Side-chain replacements in a minibinder against a tRNA methyltransferase

The site poses a problem of mixed chemistry: a binder must cover exposed hydrophobic side chains on β-strands while accommodating the charges and loop backbone around them. The target is tRNA (guanine(46)-N(7))-methyltransferase from Bacteroidota, possibly a single domain of it, and the binder is a helical protein of 77 residues. All structures and binding outcomes here are computational predictions, not measurements.

Target sequence: MIKKTYIKNAKLKWFESDTVFDALYPINIQTLAKKHWTPIDVAKTAAEFLAIEPNSKILDIGSGVGKFCLTAAFFHPNNLFFGIEQRENLVEIAKQTQLKLGLKNILFMCGNVMEVDFSAYNHFYFYNAFFENIAGTDKIDEDIPYSIQKYNTYNLFLNKQLQKKPAGTRLVTFHSLENEVPKNFMLVDAKMDNLLKFWIKTS

Starting binder sequence: MKTRAERKLDKLVEGAEETGEVETNLRVLRDIARILLEKMRRGEYGEYVRDYSSVEELEELFDRYEERLREVRERLR

Backbone model:
């Protein structure tokens, strides 16, 4: 007991600010983190809403370098956090950071969200970074229509999967568009000028 | 004329009638009530609380829906 508390307190310092936490990442990732990853305070607030039952499983859709999962898992050791991310290099960074922090209640998966079995998870976090995270893809105008088609395909899939979840399913969205969330989710709270939204499924 | 909250909460009652999952939907109703009542007590207004002039009115709304779910439970026994 004392050893566990002592270890957790020693690593608490990493979560005092985004700047301190991001120092765990490679330099090139630290630059991107300011614009592309979930801020620590957002992750703490979202996790508090999502981690309401012990042993529940929370999926981060588009987990990137794992900042939501790493933060949530640290503050909620009795819950399980899962990240799905298509970019292999980001998943590897998330896994290495997990090892550095000694967190055991996270699984980072590399793959396409359309292959994920949503029935395995209770609650969901979704950071929609489409237009705000396409700075690396704004080099060619012709790529924008393809990216929009891909975005619409993923949104349709996500919408259908979330519609299948039971009443009581919780969702947090960061930077979402209104049409991305199924109509059977009730918006119960919003923060940061409606950028961070908290939903409970009613049917 | 139903409020936006009533239209959403009707789905909990309808769902319980269709599935028999009354206890689940009672828990969901109570979760939503706790969140929205706390917001209103703090003076935070949003889409679902603006149609109510007091915490007591919003409490009455949730009491009505809890009673409706209990009635579904009695019919399913």
């Amino acid at each position: 007991m004392i050893k566990k508390t002592y270890i957790k307190n020693a690593k608490l310092k990493w979560f005092e600010s985004d700047t301190v936490f991001d120092a765990l990442y490679p330099i090139n990732i630290q630059t991107l983190a300011k614009k592309h990853w979930t801020p620590i305070d957002v992750a703490k607030t979202a996790a508090e809403f999502l981690a309401i039952e012990p042993n529940s499983k929370i999926l981060d859709i588009g987990s990137g370098v794992g900042k939501f999962c790493l933060t949530a898992a640290f503050f909620h050791p009795n819950n399980l956090f899962f990240g799905i991310e298509q970019r292999e290099n980001l998943v590897e960074i998330a896994k290495q950071t997990q090892l550095k922090l000694g967190l055991k209640n996270i699984l980072f998966m590399c793959g396409n969200v359309m292959e994920v079995d949503f029935s395995a998870y209770n609650h969901f976090y979704f950071y929609n970074a489409f237009f705000e995270n396409i700075a690396g893809t704004d080099k060619i105008d012709e790529d924008i229509p393809y990216s929009i088609q891909k975005y619409n395909t993923y949104n349709l899939f996500l919408n259908k999967q979330l519609q299948k979840k039971p009443a009581g399913t919780r969702l947090v969205t960061f930077h979402s568009l209104e049409n991305e969330v199924p109509k059977n989710f009730m918006l119960v709270d919003a923060k940061m000028d409606n950028l961070l939204k908290f939903w409970i499924k009613t049917s | 004329m139903k409020t936006r909250a009533e239209r959403k909460l009707d789905k909990l009652v309808e769902g319980a009638e269709e599935t028999g999952e009354v206890e689940t939907n009672l828990r969901v109703l109570r979760d939503i009530a706790r969140i929205l009542l706390e917001k209103m007590r703090r003076g935070e207004y949003g889409e679902y609380v603006r149609d109510y002039s007091s915490v007591e009115e919003l409490e009455e709304l949730f009491d009505r829906y809890e009673e409706r779910l209990r009635e579904v439970r009695e019919r399913l026994r």

In the starting model, the binder's second helix lays I32, I35 and L36 over a patch formed by target M186, V188 and I200. On either side, binder D31 pairs with target R170 and binder K39 with target D189. The first helix meets target K183, M186 and T202, and a binder loop places Y48 against target M186 and L187. Each mutant is made from, and compared with, the best design so far, called the template. Replacements are always in the binder.

Mutant 1. The variant with A5->K and D31->P looks like a far worse binder than the template in prediction. Binder A5, in the first helix, only grazes target M186, whereas D31, in the second, forms the salt bridge with target R170. The mutant has no reliable docked structure. Proline removes the charge and tends to disrupt a helix, making it the likelier cause, although the replacements are not separated.

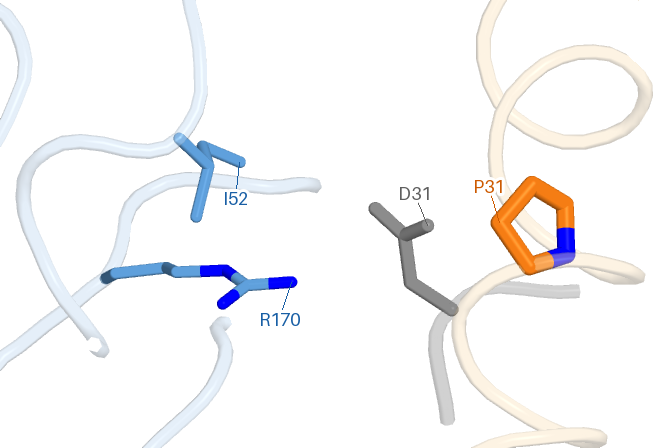
D31->P near target I52 and R170, with the mutant laid onto the template's pose, the old side chain gray, the new one orange and target residues blue. Only one of the repeated predictions is pictured each time, with dashes for its possible hydrogen bonds; a bond that most other predictions lack is treated as absent in the text.

Mutant 2. It would seem that K8->A with T24->R leaves predicted affinity higher. In the first helix, A8 keeps the contact with target M186 but gives up the lysine's hydrogen bond to the backbone of target K183. In the second, T24 scarcely reaches target A167, while the longer R24 rests against target P166. That added reach may account for the gain, but neither replacement is isolated here. Both enter the template.

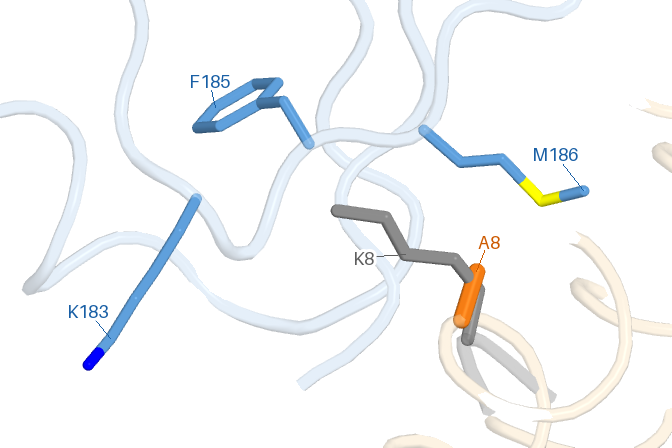
K8->A beside target K183, F185 and M186.

Mutant 3. Together, A8->G and L12->A seem to hurt modelled binding. G8 trades contact with target M186 for a backbone hydrogen bond to target T202. A12 still touches T202 but lacks the backbone hydrogen bond that L12 makes to it. Binder R24 gains contact with target A167, while binder K11 leaves T202 and the salt bridge from D31 to target R170 is lost. Trimming the first helix at both positions may loosen its seating. The template is kept.

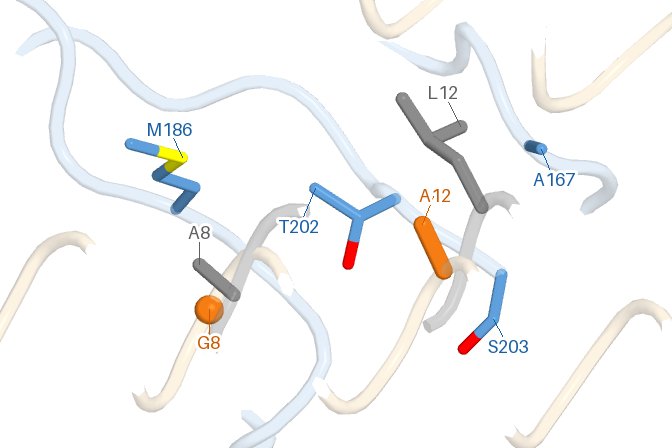
L12->A and A8->G near target A167, M186, T202 and S203.

Mutant 4. For L9->A, the model indicates essentially unaltered binding. Binder L9, in the first helix, lies against target M186, and alanine makes no persistent contact. Binder A8 picks up target T202, L12 loses its backbone hydrogen bond there, and Y48 exchanges target M186 for D189. The leucine appears dispensable in this setting, perhaps because other residues also cover M186. The replacement is not carried forward.

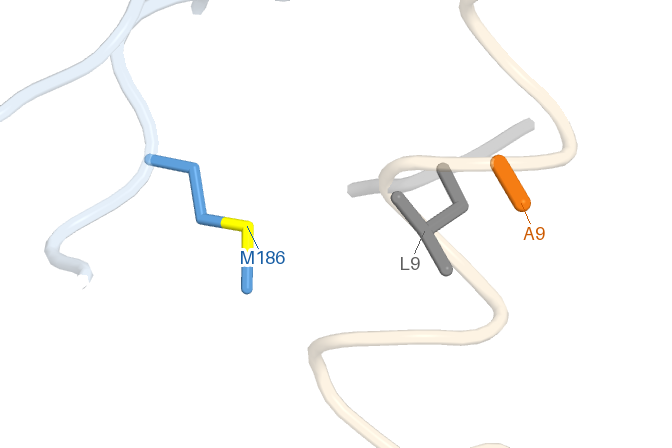
L9->A beside target M186.

Mutant 5. The D31->W variant is predicted to be a far worse binder than the template. The aspartate's salt bridge to target R170 is no longer possible, and the model finds no convincing placement for the binder. Tryptophan is both neutral and bulky, so lost charge pairing and crowding are both plausible. With the proline mutant, this suggests that the position suits a small acidic side chain. D31 stays.

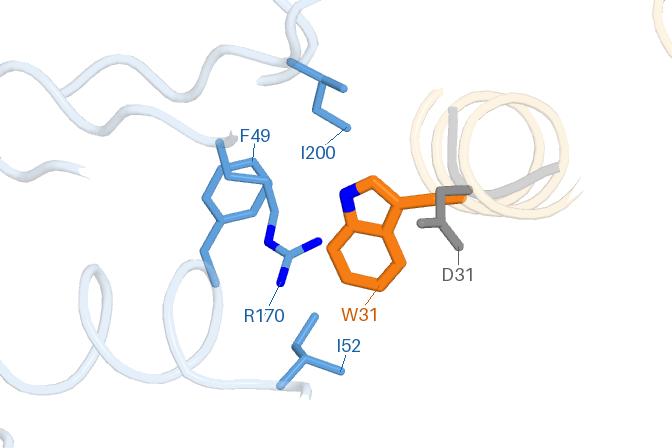
D31->W among target F49, I52, R170 and I200.

Mutant 6. It appears that E47->R raises computed affinity for the target. Binder E47, in the loop after the second helix, only brushes target L187. Arginine instead forms a salt bridge with E178, on a target helix. Reversing the charge thus puts a long cationic side chain within reach of an acid, the likely source of the gain. R47 joins the template.

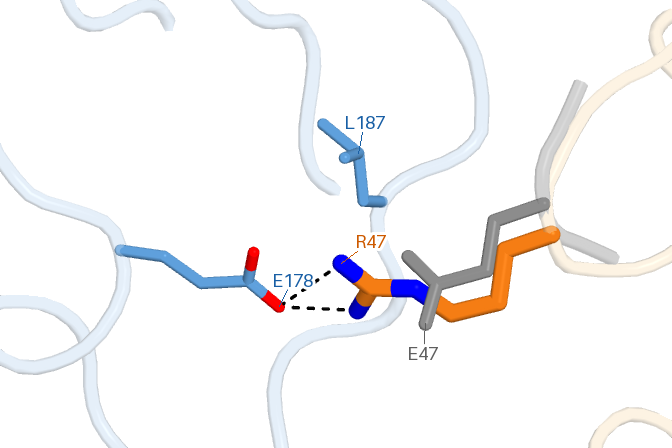
E47->R near target E178 and L187.

Mutant 7. In the model, A8->L seems to hurt binding. Leucine contacts target M186 as alanine does and adds a backbone hydrogen bond to target T202, but binder R24 loses its contact with target P166. The local contacts do not explain the decline; the branched side chain may shift the binder slightly. The template retains A8.

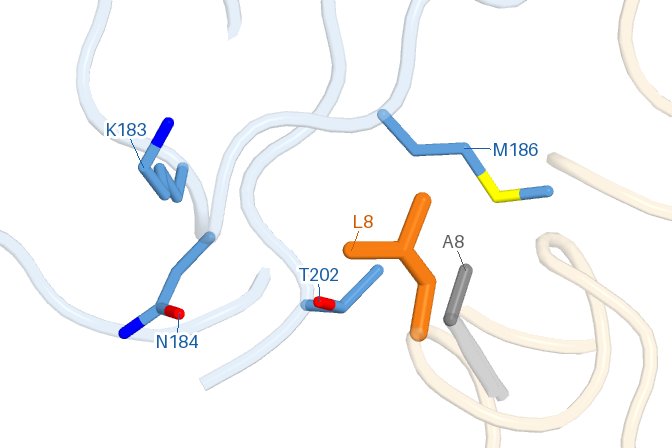
A8->L near target K183, N184, M186 and T202.

Mutant 8. The prediction for L12->Y is severely impaired binding. Binder L12 sits against target T202 and shares a backbone hydrogen bond with it, whereas the tyrosine mutant cannot be docked with confidence. A rigid aromatic ring is probably too large where the two backbones approach so closely. The replacement is dropped.

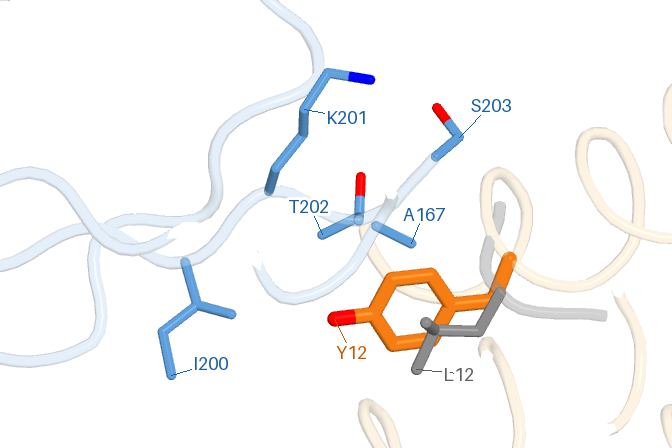
L12->Y near target A167, I200, K201, T202 and S203.

Mutant 9. With N25->Y and Y48->V, the modelled variant looks like neither a better nor a worse binder than the template. In the second helix, Y25 turns a marginal contact with target A167 into a firm one. In the loop, V48 meets target L187 and V188, where tyrosine covers M186 and L187. Binder L12 loses its backbone hydrogen bond and R24 leaves target P166. Binder E44 moves away from the like-charged target D189, but binder K39 nears target K191. Gains and losses may cancel, and neither replacement is adopted.

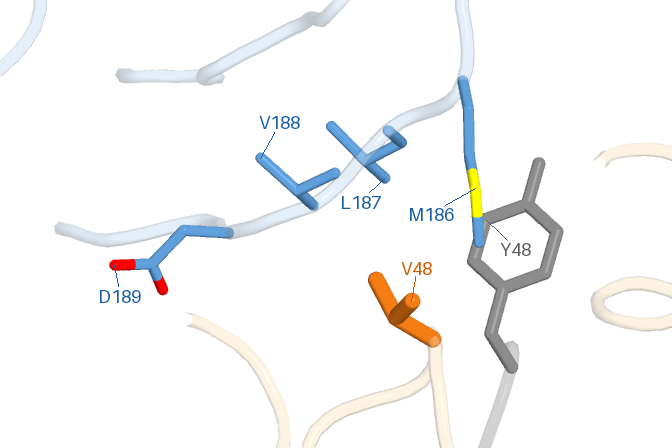
Y48->V near target M186, L187, V188 and D189.

Mutant 10. It would seem that R24->T with Y48->V leaves expected affinity lower. Threonine gives up target P166 and hardly touches A167, and V48 now only skims target M186 and L187. A new backbone hydrogen bond from binder A8 to target T202 and relief of the E44 repulsion evidently do not compensate. Since V48 is tolerated alongside Y25, suspicion falls on the loss of R24, without proof. The template stands.

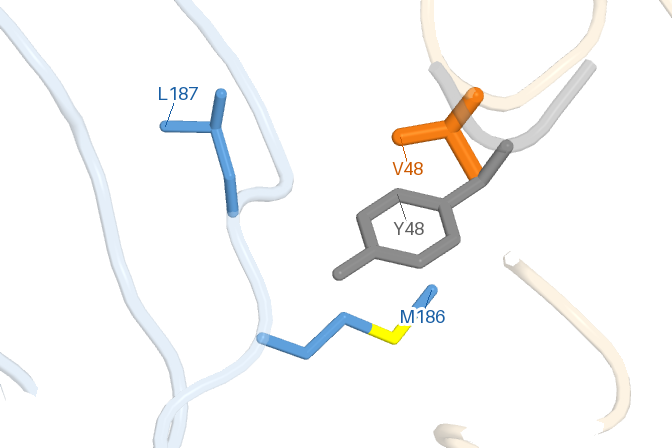
Y48->V beside target M186 and L187.

Mutant 11. The pair I32->V and I35->Y seems to hurt computed binding. V32 keeps the isoleucine's contacts with target M186, V188 and I200. Y35 extends from target V188 to F49 and I200 and hydrogen bonds to R170. Binder L9 gains target M186 and binder R42 pairs with target D189, while R24 leaves target P166. The richer contacts do not account for the decline, which may reflect a poorer fit over the central patch. Both isoleucines remain.

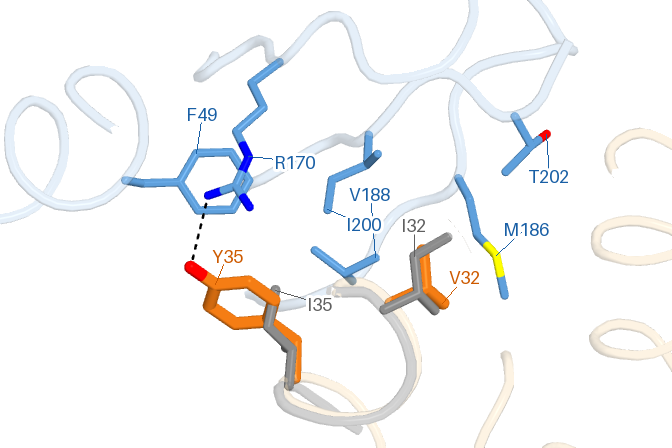
I32->V and I35->Y near target F49, R170, M186, V188, I200 and T202.

Mutant 12. For R24->E, the model reports impaired binding. Arginine lies against target P166, while glutamate has no lasting contact with the target. This single replacement shows that position 24 matters to the prediction. Arginine probably suits the target loop through its length and perhaps its charge, both of which glutamate and threonine lack. R24 is retained.

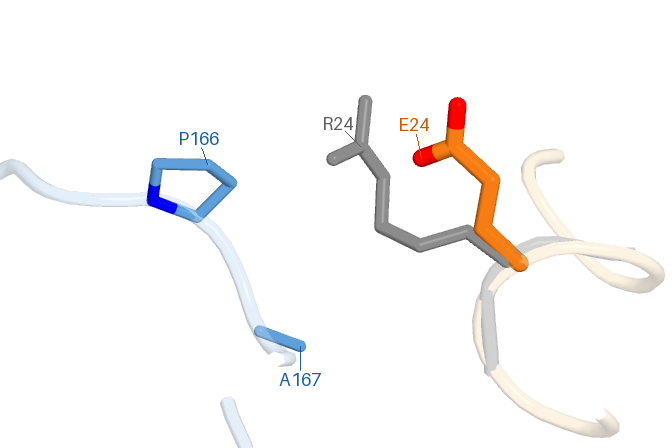
R24->E near target P166 and A167.

Mutant 13. The variant carrying V28->G and I32->R looks, in prediction, like a far worse binder than the template. Binder V28 covers target G168 and I32 sits on target M186, V188 and I200; the mutant yields no dependable complex. Glycine removes a packing side chain and destabilizes helices, and arginine brings a charge onto a nonpolar surface. Either could be responsible, and neither is kept.

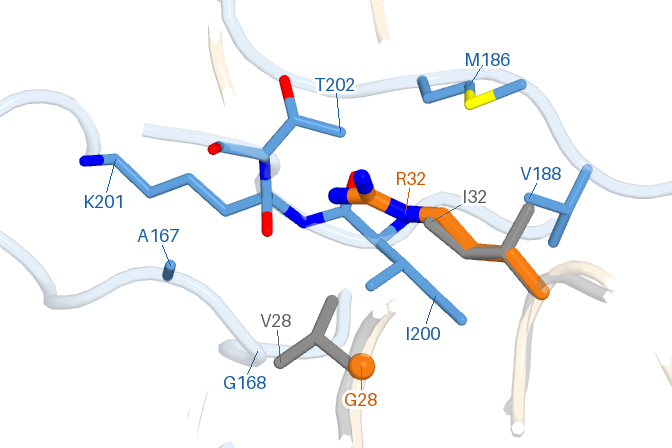
I32->R and V28->G, laid onto the template's pose, near target A167, G168, M186, V188 and I200.

Mutant 14. It appears that A8->Q with L12->I leaves predicted affinity higher. Q8 keeps the contact with target M186 and adds hydrogen bonds to the K183 backbone and to T202, which suggests that an amide suits this polar edge. I12 still lies on target T202, without the leucine's backbone hydrogen bond. Binder L9 gains target M186, V28 reaches target A167 and R24 hydrogen bonds to the A167 backbone, while K11 leaves T202. The credit cannot be divided, and both replacements enter the template.

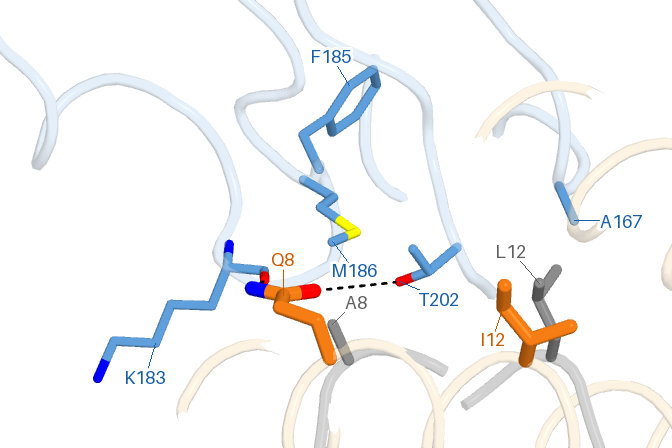
A8->Q and L12->I near target A167, K183, F185, M186 and T202.

Mutant 15. Combined, R24->V and R47->Y seem to hurt modelled binding badly. Valine loses the arginine's packing against target P166 and A167 and its hydrogen bond to the A167 backbone, leaving only a glancing contact. Y47 loses the salt bridge with target E178 and finds no stable partner. Removing both outlying anchors plausibly explains the size of the drop. The template keeps its arginines.

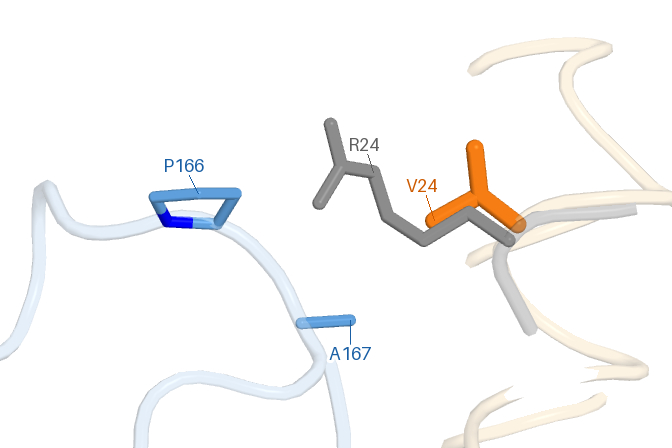
R24->V near target P166 and A167.

Mutant 16. The computed result for R24->V with I35->L is greatly impaired binding. V24 again barely reaches target A167, while L35 contacts target V188 as isoleucine does. Binder K39 stops packing against target D189, and binder R42 approaches the like-charged target K191. The loss of R24 is the more evident cause, though the leucine may contribute. Neither replacement is adopted.

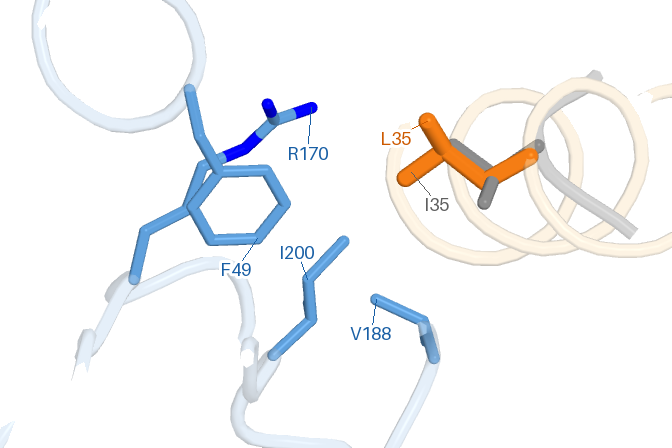
I35->L near target F49, R170, V188 and I200.

Mutant 17. The variant with I32->L and L36->M is expected to be a worse binder than the template. L32 keeps target M186 and I200 but loses V188, and M36 moves from V188 to M186. Binder L9 also loses M186. Both replacements preserve hydrophobicity yet withdraw from V188, suggesting that shape matters on this patch. The template is unchanged.

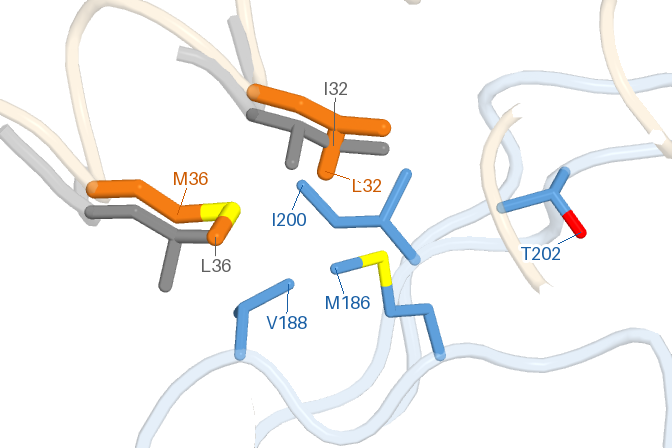
I32->L and L36->M near target M186, V188, I200 and T202.

The best design overall is mutant 14, which differs from the start by K8->Q, L12->I, T24->R and E47->R. It is predicted to bind far better than the starting design, with a confidently modelled interface.

Final binder sequence: MKTRAERQLDKIVEGAEETGEVERNLRVLRDIARILLEKMRRGEYGRYVRDYSSVEELEELFDRYEERLREVRERLR

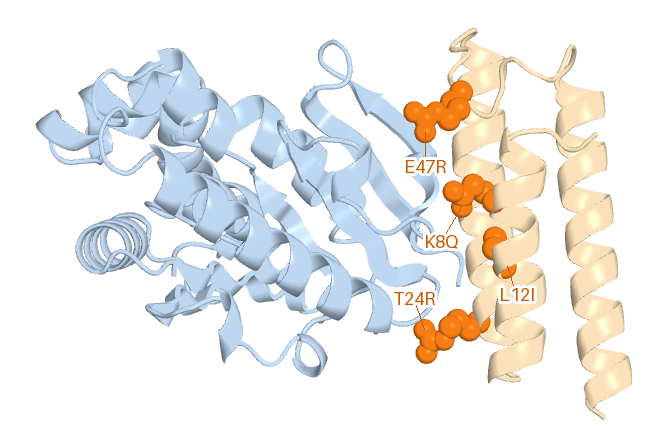
The final complex, with the target pale blue, the binder pale orange and the side chains that differ from the start as orange spheres.

For this target, the predictions favor an aliphatic center held by polar anchors. Binder I32, I35 and L36 cover the patch of target M186, V188 and I200, flanked by V28 on target A167 and G168 and by Y48 on target M186 and L187. Around them, the favored side chains are aspartate at 31 for target R170, arginine at 47 for target E178 and arginine at 24 for the loop at target P166 and A167. Binder K39 pairs with target D189, although it is not varied. On the first helix, glutamine at 8 and isoleucine at 12 are favored as a pair against target K183, M186 and T202, while L9 appears less important.

The predictions argue against an aromatic ring at 12 or 31, leucine at 8, and short or acidic residues at 24. Proline or glycine in the second helix and a charge at 32 are also suspect, although each is tested only with another replacement. Even conservative exchanges over the central patch fare worse in the combinations tried, and additional contacts alone do not ensure better predicted binding.